Interviewer: This site on a Knr4/Smi1-like domain-containing protein from Alphaproteobacteria mixes oily, polar and charged side chains. How can a binder cover it while compensating for the water it displaces?

The target is: MSLGRFISLWMHPSSIADVVTEDELARAEGRLQTRLPADYRNALLEFGLPRPTIELLNAIVNRQLGLRDVSDFLTPAEMVTVTEDWRDLGLPDGLIAFATDCTGNLFCFPTQTDASDKLPVVFFDHDDHSADVIAPSFDRWINKFCGVAPH

The starting 70-residue minibinder is: MDVEKFLEELMEESPYFARHFEEIKESNSEAYDEIIEALRNRDFDKLKEIADEYDVRSAVYQIVQKLKEQ

A model of the two together, with the target as the first chain:
Amino acid sequence: MSLGRFISLWMHPSSIADVVTEDELARAEGRLQTRLPADYRNALLEFGLPRPTIELLNAIVNRQLGLRDVSDFLTPAEMVTVTEDWRDLGLPDGLIAFATDCTGNLFCFPTQTDASDKLPVVFFDHDDHSADVIAPSFDRWINKFCGVAPH
Amino acid sequence: MDVEKFLEELMEESPYFARHFEEIKESNSEAYDEIIEALRNRDFDKLKEIADEYDVRSAVYQIVQKLKEQ
Repeated sequence: MSLGRFISLWMHPSSIADVVTEDELARAEGRLQTRLPADYRNALLEFGLPRPTIELLNAIVNRQLGLRDVSDFLTPAEMVTVTEDWRDLGLPDGLIAFATDCTGNLFCFPTQTDASDKLPVVFFDHDDHSADVIAPSFDRWINKFCGVAPH
Repeated sequence: MDVEKFLEELMEESPYFARHFEEIKESNSEAYDEIIEALRNRDFDKLKEIADEYDVRSAVYQIVQKLKEQ
């Protein structure tokens, strides 16, 4: 799983990813009336919620890599509150937020009724309200950051 | 350094930073106090440690970027 490698590269070795439980994920799914993709669910259940160091942001922005930076991964509870808050501010009804960049733009999954292993990652820009697919899955999206060489 | 003026300018430039930094001040006073002290000393290494310790990396990142502009 690319999330395990992401944690080894971009979290401090002494830091521990926050535990995410099945109950927390199921509660978020119920509140948002959706199924989260299996690759995301399984990664969080196995490895926890990642908290990358600021060095990832520095590497992406300072090196002008053209890769969308990531700052914060939302807890299941935060997924609900952030998604619901943004529905009134322009987030399409078919998107739910799971992470943010350093300026508050949203990384999202499309909603679904049936469980799928993978859903595309959609980037929502809060300034112009554009929504663009940027990766074919959570695992492929996370893997983009595993290709960034630490300096 | 005039920390108050620095932060006022950053808050005017970035409404996202302004909201986030006020939340830190209200709910995580330890992080807030350490950021102010590190900023007063222009201590980049300490700012990076604070970002990771208190999970406030986006606010610290914007502070660091503005410091580099000076």

Designer: Every structure and outcome here is a computed prediction, not a laboratory measurement. The starting binder has no reliable placement on the target.

Interviewer: Would the swap Tyr16Leu, in binder helix 2, compromise its hold?

Designer: Tyr16 has no assignable contacts yet, and the hold is predicted to weaken. The variant is also unplaced, so contacts cannot explain why. The start remains the running best.

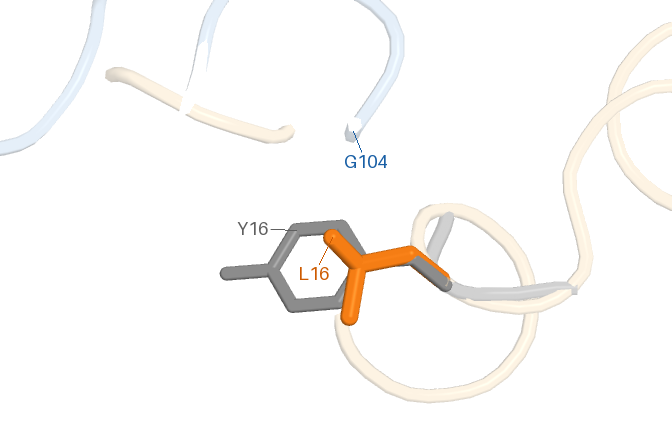
Tyr16Leu near target Gly104, with the old side chain gray, the new one orange and target residues blue. Each close-up shows one of several predicted models, with close polar atoms joined by dashes; the text counts only contacts that most of the models share.

Interviewer: Which direction does binding move with Ala51Gly/Tyr61Met/Lys68Arg, in helices 4 and 5?

Designer: The old residues have no defined partners, and predicted binding moves downward. No dependable arrangement emerges, and no single swap can be blamed.

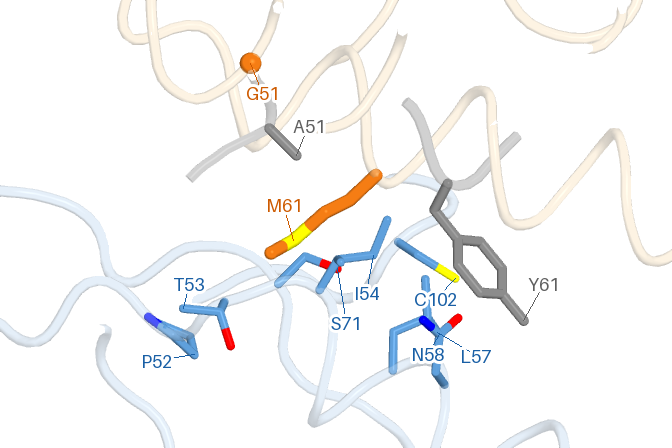
Tyr61Met and Ala51Gly, with target residues including Ile54, Leu57 and Cys102.

Interviewer: Is binding impaired by Tyr61Met alone?

Designer: Tyr61 has no settled contacts to lose, and predicted binding is greatly enhanced. Methionine rests against target Ile54, Leu57 and Val61, where a flexible, nonpolar chain probably fits better than a rigid ring. This becomes the running best, and suggests that one or both companion swaps spoil the previous variant.

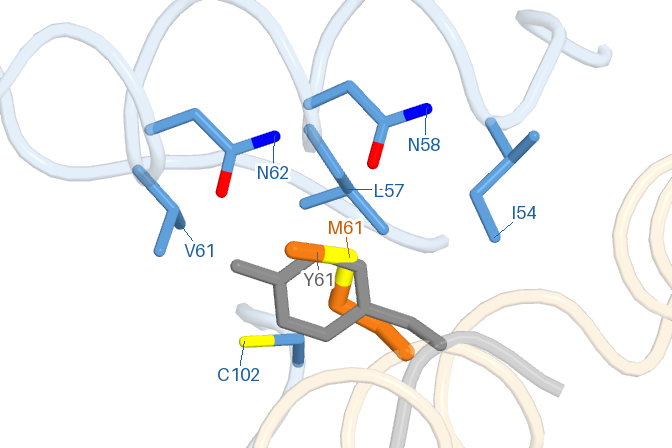
Tyr61Met beside target Ile54, Leu57 and Val61.

Interviewer: Binder Asp52, in helix 4, touches target Thr53 and hydrogen-bonds to His12 and the Ile54 backbone. Does Asp52Ile weaken or strengthen the association?

Designer: It weakens it sharply in the prediction, and the binder loses its defined position. Isoleucine's side chain cannot make those hydrogen bonds, which probably anchor the helix.

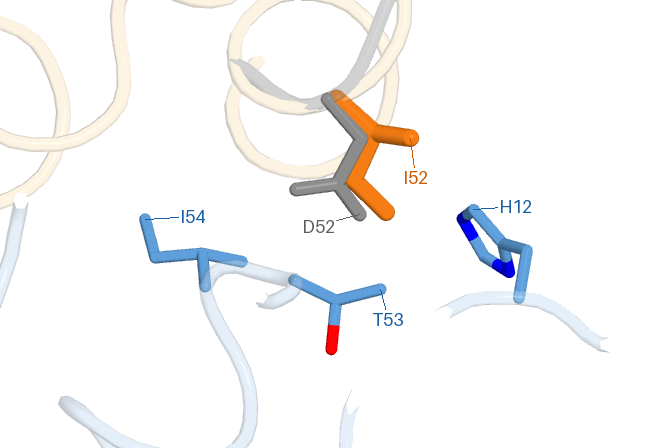
Asp52Ile beside target His12, Thr53 and Ile54.

Interviewer: Binder Lys48, also in helix 4, lies against target Ile54 and forms a salt bridge with Glu55. Predict the consequence of Lys48Met for engagement.

Designer: Probably weaker engagement. Methionine touches target Ile54 and Asn58, which apparently cannot repay the missing charge pair. Binder Asp52 also loses its hydrogen bond to target His12, and binder Arg57 shifts its packing.

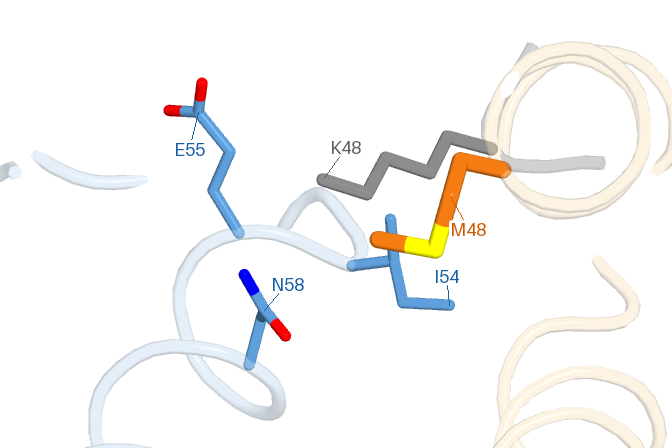
Lys48Met beside target Ile54, Glu55 and Asn58.

Interviewer: Asp55, in a binder loop, pairs with target Arg51 but sits near the like charge of target Asp72. With Asp55Tyr, does the binder become less sticky?

Designer: Yes, it is predicted to be less sticky, and its placement becomes uncertain. Losing the salt bridge or adding bulk may outweigh any relief from repulsion.

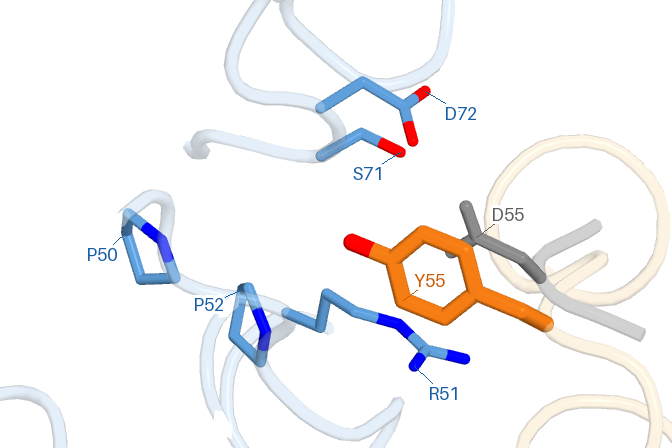
Asp55Tyr, with target residues including Arg51 and Asp72.

Interviewer: In binder helix 5, Ser58 touches target Cys102, Val60 touches target Ile54, and Val64 has no consistent partner. Would Ser58Thr/Val60Ala/Val64Ile compromise the hold?

Designer: Unlikely; the predicted hold tightens, and all three swaps join the running best. Thr58 keeps the Cys102 contact and hydrogen-bonds to target Ser71 and Asp72, while Ala60 and Ile64 only graze Ile54. Binder Arg57 also gains contact with target Arg51. Either the bonds or the repacking could help, but no swap is isolated.

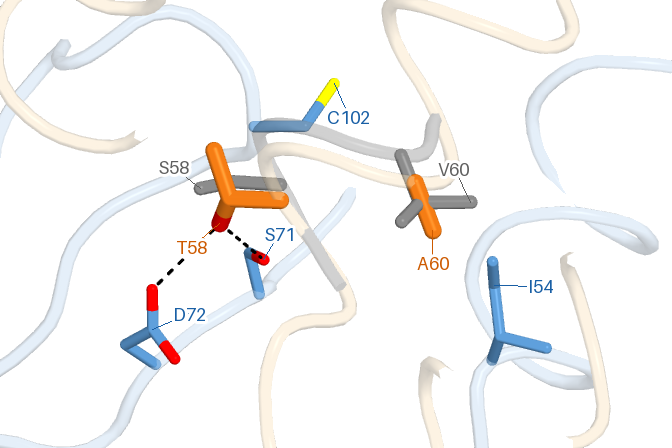
Ser58Thr and Val60Ala beside target Ile54, Ser71, Asp72 and Cys102.

Interviewer: On this background, binder Lys48 still meets target Ile54 and Glu55. Which way does binding move with Lys48Met?

Designer: Steeply downward, as modelled, leaving no trustworthy placement. A setback on both backgrounds suggests that the salt bridge matters.

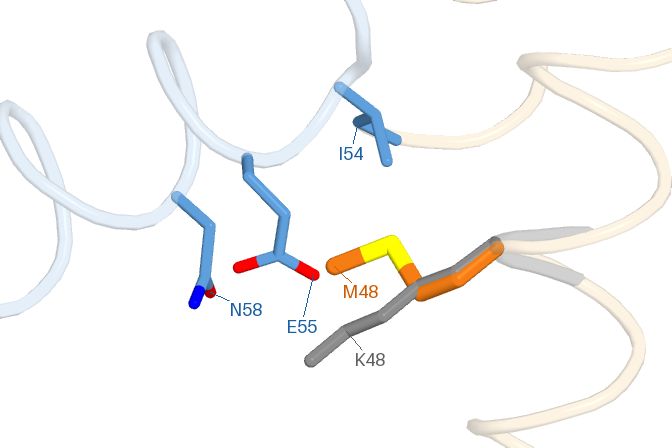
Lys48Met with target Ile54, Glu55 and Asn58.

Interviewer: Binder His20, in helix 2, makes no lasting target contact. Is binding impaired by His20Lys?

Designer: No, predicted binding is enhanced. Lysine forms a salt bridge with target Asp72, probably because it is longer and more reliably positive than histidine. The swap carries forward.

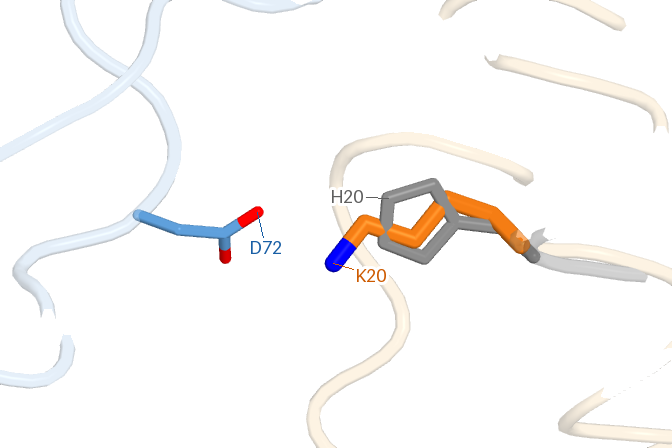
His20Lys beside target Asp72.

Interviewer: Binder Ala51 touches target Ile54, Asp52 bonds to target His12 and the Ile54 backbone, and Lys68 hydrogen-bonds to target Asn62. Does Ala51Ile/Asp52Thr/Lys68Glu weaken or strengthen the association?

Designer: It greatly weakens the computed association, and no clear docking remains. Losing aspartate is a plausible cause, given Asp52Ile, but crowding at position 51 or charge reversal at 68 could contribute.

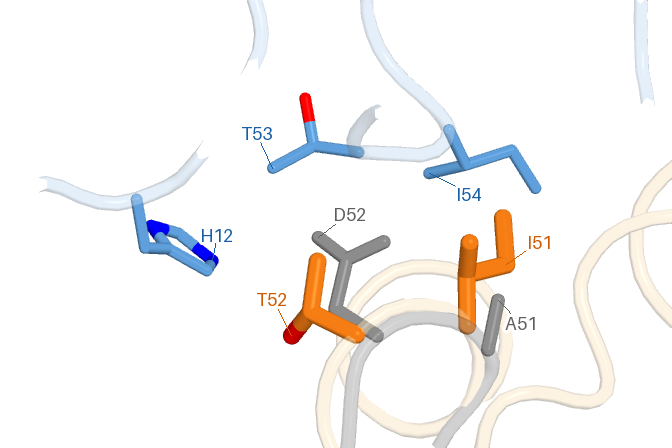
Asp52Thr and Ala51Ile beside target His12, Thr53 and Ile54.

Interviewer: What do you predict for Lys68Tyr, which replaces the helix 5 partner of target Asn62?

Designer: Weaker engagement is expected. Tyrosine only brushes Asn62, and binder Tyr16 loses a hydrogen bond to target Thr100. Flexible lysine may position its donor group more easily than a stiff ring can.

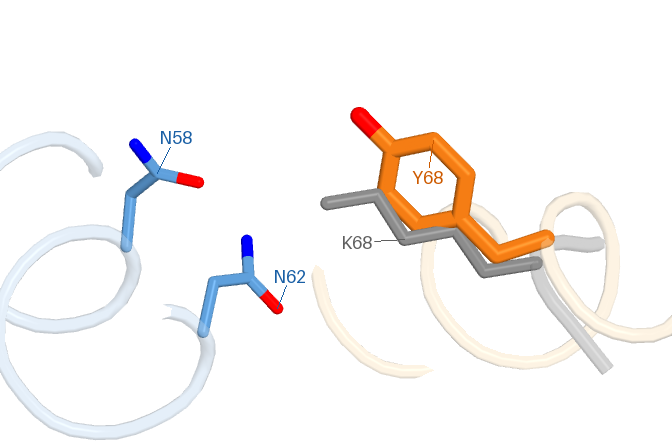
Lys68Tyr beside target Asn58 and Asn62.

Interviewer: Binder Glu53, in helix 4, has no regular partner, while Thr58 contacts target Ser71, Asp72 and Cys102. Does Glu53Lys/Thr58Ser make the binder less sticky?

Designer: No, it is predicted to be stickier, and becomes the running best. Lys53 finds no partner either, and Ser58 keeps only Cys102. Binder Lys20 loses its bridge to target Asp72, while binder Asp55 comes near that like charge. These contacts don't explain the gain, though they suggest the lost bonds are dispensable.

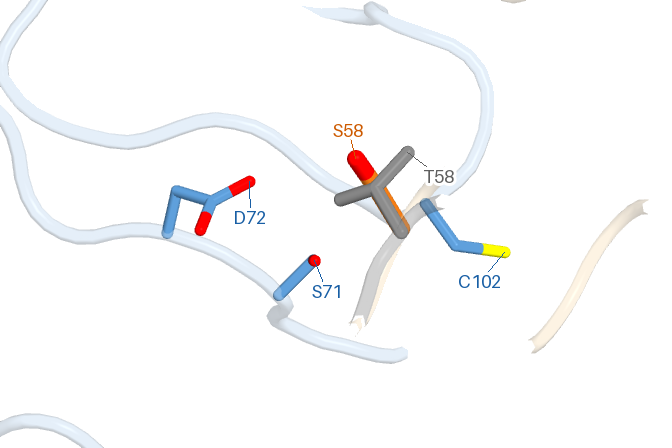
Thr58Ser beside target Ser71, Asp72 and Cys102.

Interviewer: Binder Lys68 still bonds to target Asn62, and its neighbor Glu69 has no stable contact. Would Lys68Arg/Glu69Ala compromise the hold?

Designer: Yes, the prediction is a severe loss. Arginine pairs with target Asp85 instead. Binder Tyr16 leaves target Cys102, and binder Asp55 and Arg57 leave target Arg51. The new bridge may draw the binder out of position, although Glu69Ala could share the blame.

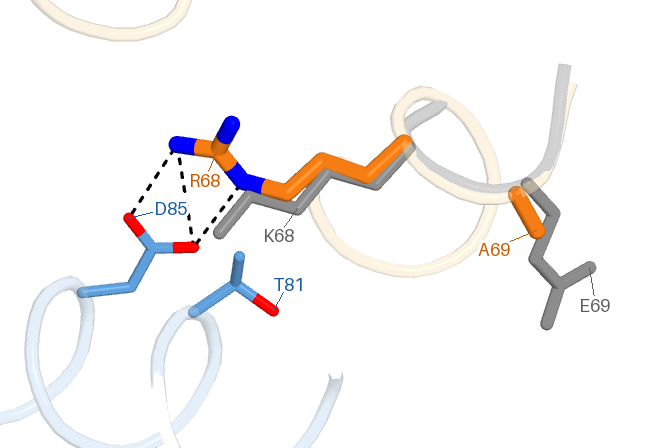
Lys68Arg/Glu69Ala with target Thr81 and Asp85.

Interviewer: Binder Lys25, in helix 2, has no persistent target contact. Where does binding move with Lys25Arg?

Designer: Predicted binding stays about flat. Arginine keeps the charge and likewise finds no partner, which probably explains it. The running best keeps lysine.

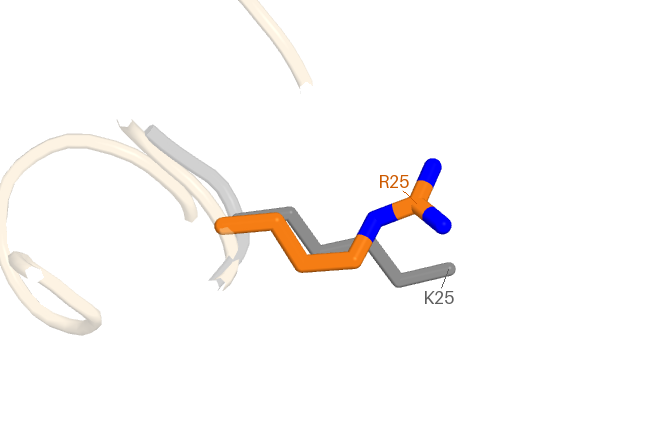
Lys25Arg, with no target residue close enough to draw.

Interviewer: Binder Asp55 touches target Arg51 near Asp72, and binder Met61 nestles among target Ile54, Leu57, Asn58 and Cys102. Is binding impaired by Asp55Lys/Met61Arg?

Designer: Yes, heavily in the prediction, with no reliable placement. Arginine would bring charge into a largely oily patch, and lysine might repel Arg51. Either could be responsible.

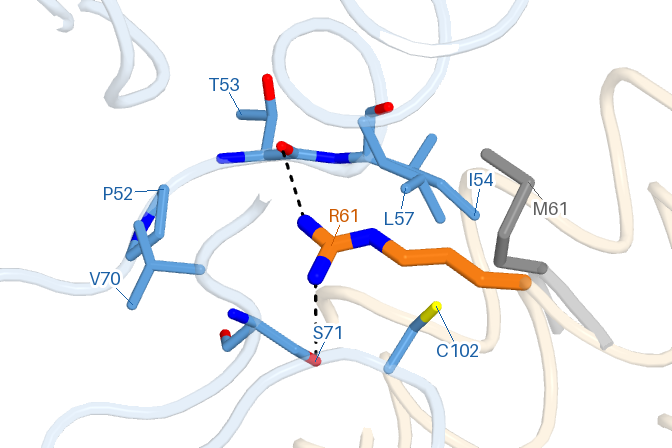
Met61Arg, with target residues including Ile54, Leu57 and Cys102.

Interviewer: Binder Glu12, in helix 1, and Lys25 lack steady partners, while Lys48 meets target Ile54 and Glu55. Does Glu12Arg/Lys25Arg/Lys48Met weaken or strengthen the association?

Designer: The modelled association is much weaker. Neither arginine settles on the target, and Met48 touches Ile54 and Asn58 without the salt bridge. Binder Asp55 and Arg57 also lose contact with target Arg51. Lys48Met is the likeliest cause, given its showing alone.

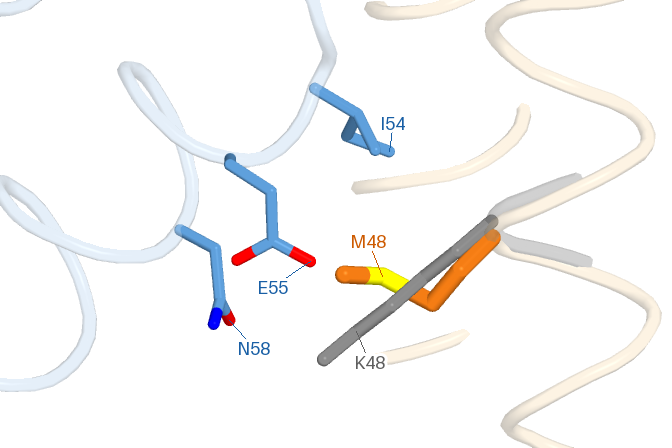
Lys48Met near target Ile54, Glu55 and Asn58.

Interviewer: Which design is best overall?

Designer: The one carrying His20Lys/Glu53Lys/Val60Ala/Tyr61Met/Val64Ile. It has a confidently modelled interface and is predicted to bind far better than the start.

Its sequence is: MDVEKFLEELMEESPYFARKFEEIKESNSEAYDEIIEALRNRDFDKLKEIADKYDVRSAAMQIIQKLKEQ

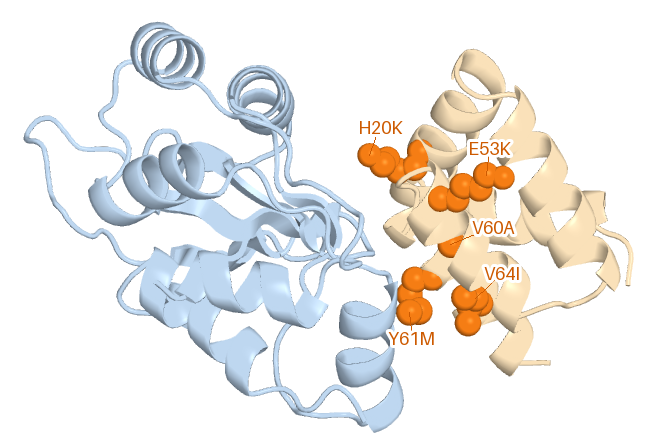
The final complex, with the target pale blue, the binder pale orange and side chains that differ from the start as orange spheres.

Interviewer: What does this target want from a binder?

Designer: The predictions favor a flexible, nonpolar methionine at binder position 61, against target Ile54 and Leu57, surrounded by well-matched polar groups. These are Asp52 for target His12 and the Ile54 backbone, Lys48 for target Glu55, Asp55 beside target Arg51, and Lys68 for target Asn62. Lysine is also favored at 20, though its salt bridge does not persist.

Binder Arg57 pairs with target Asp72 and bonds to the target backbone, while small Ala51 lies against target Ile54. Binder Tyr16, Ser58 and Gln62 cover the target's Cys102 loop. Support for these comes mainly from the final structure.

The predictions argue against trading the charged residues at 48, 52, 55 or 68 for oily or aromatic ones. Less directly, combined swaps caution against arginine at 61 or 68 and against changing Ala51.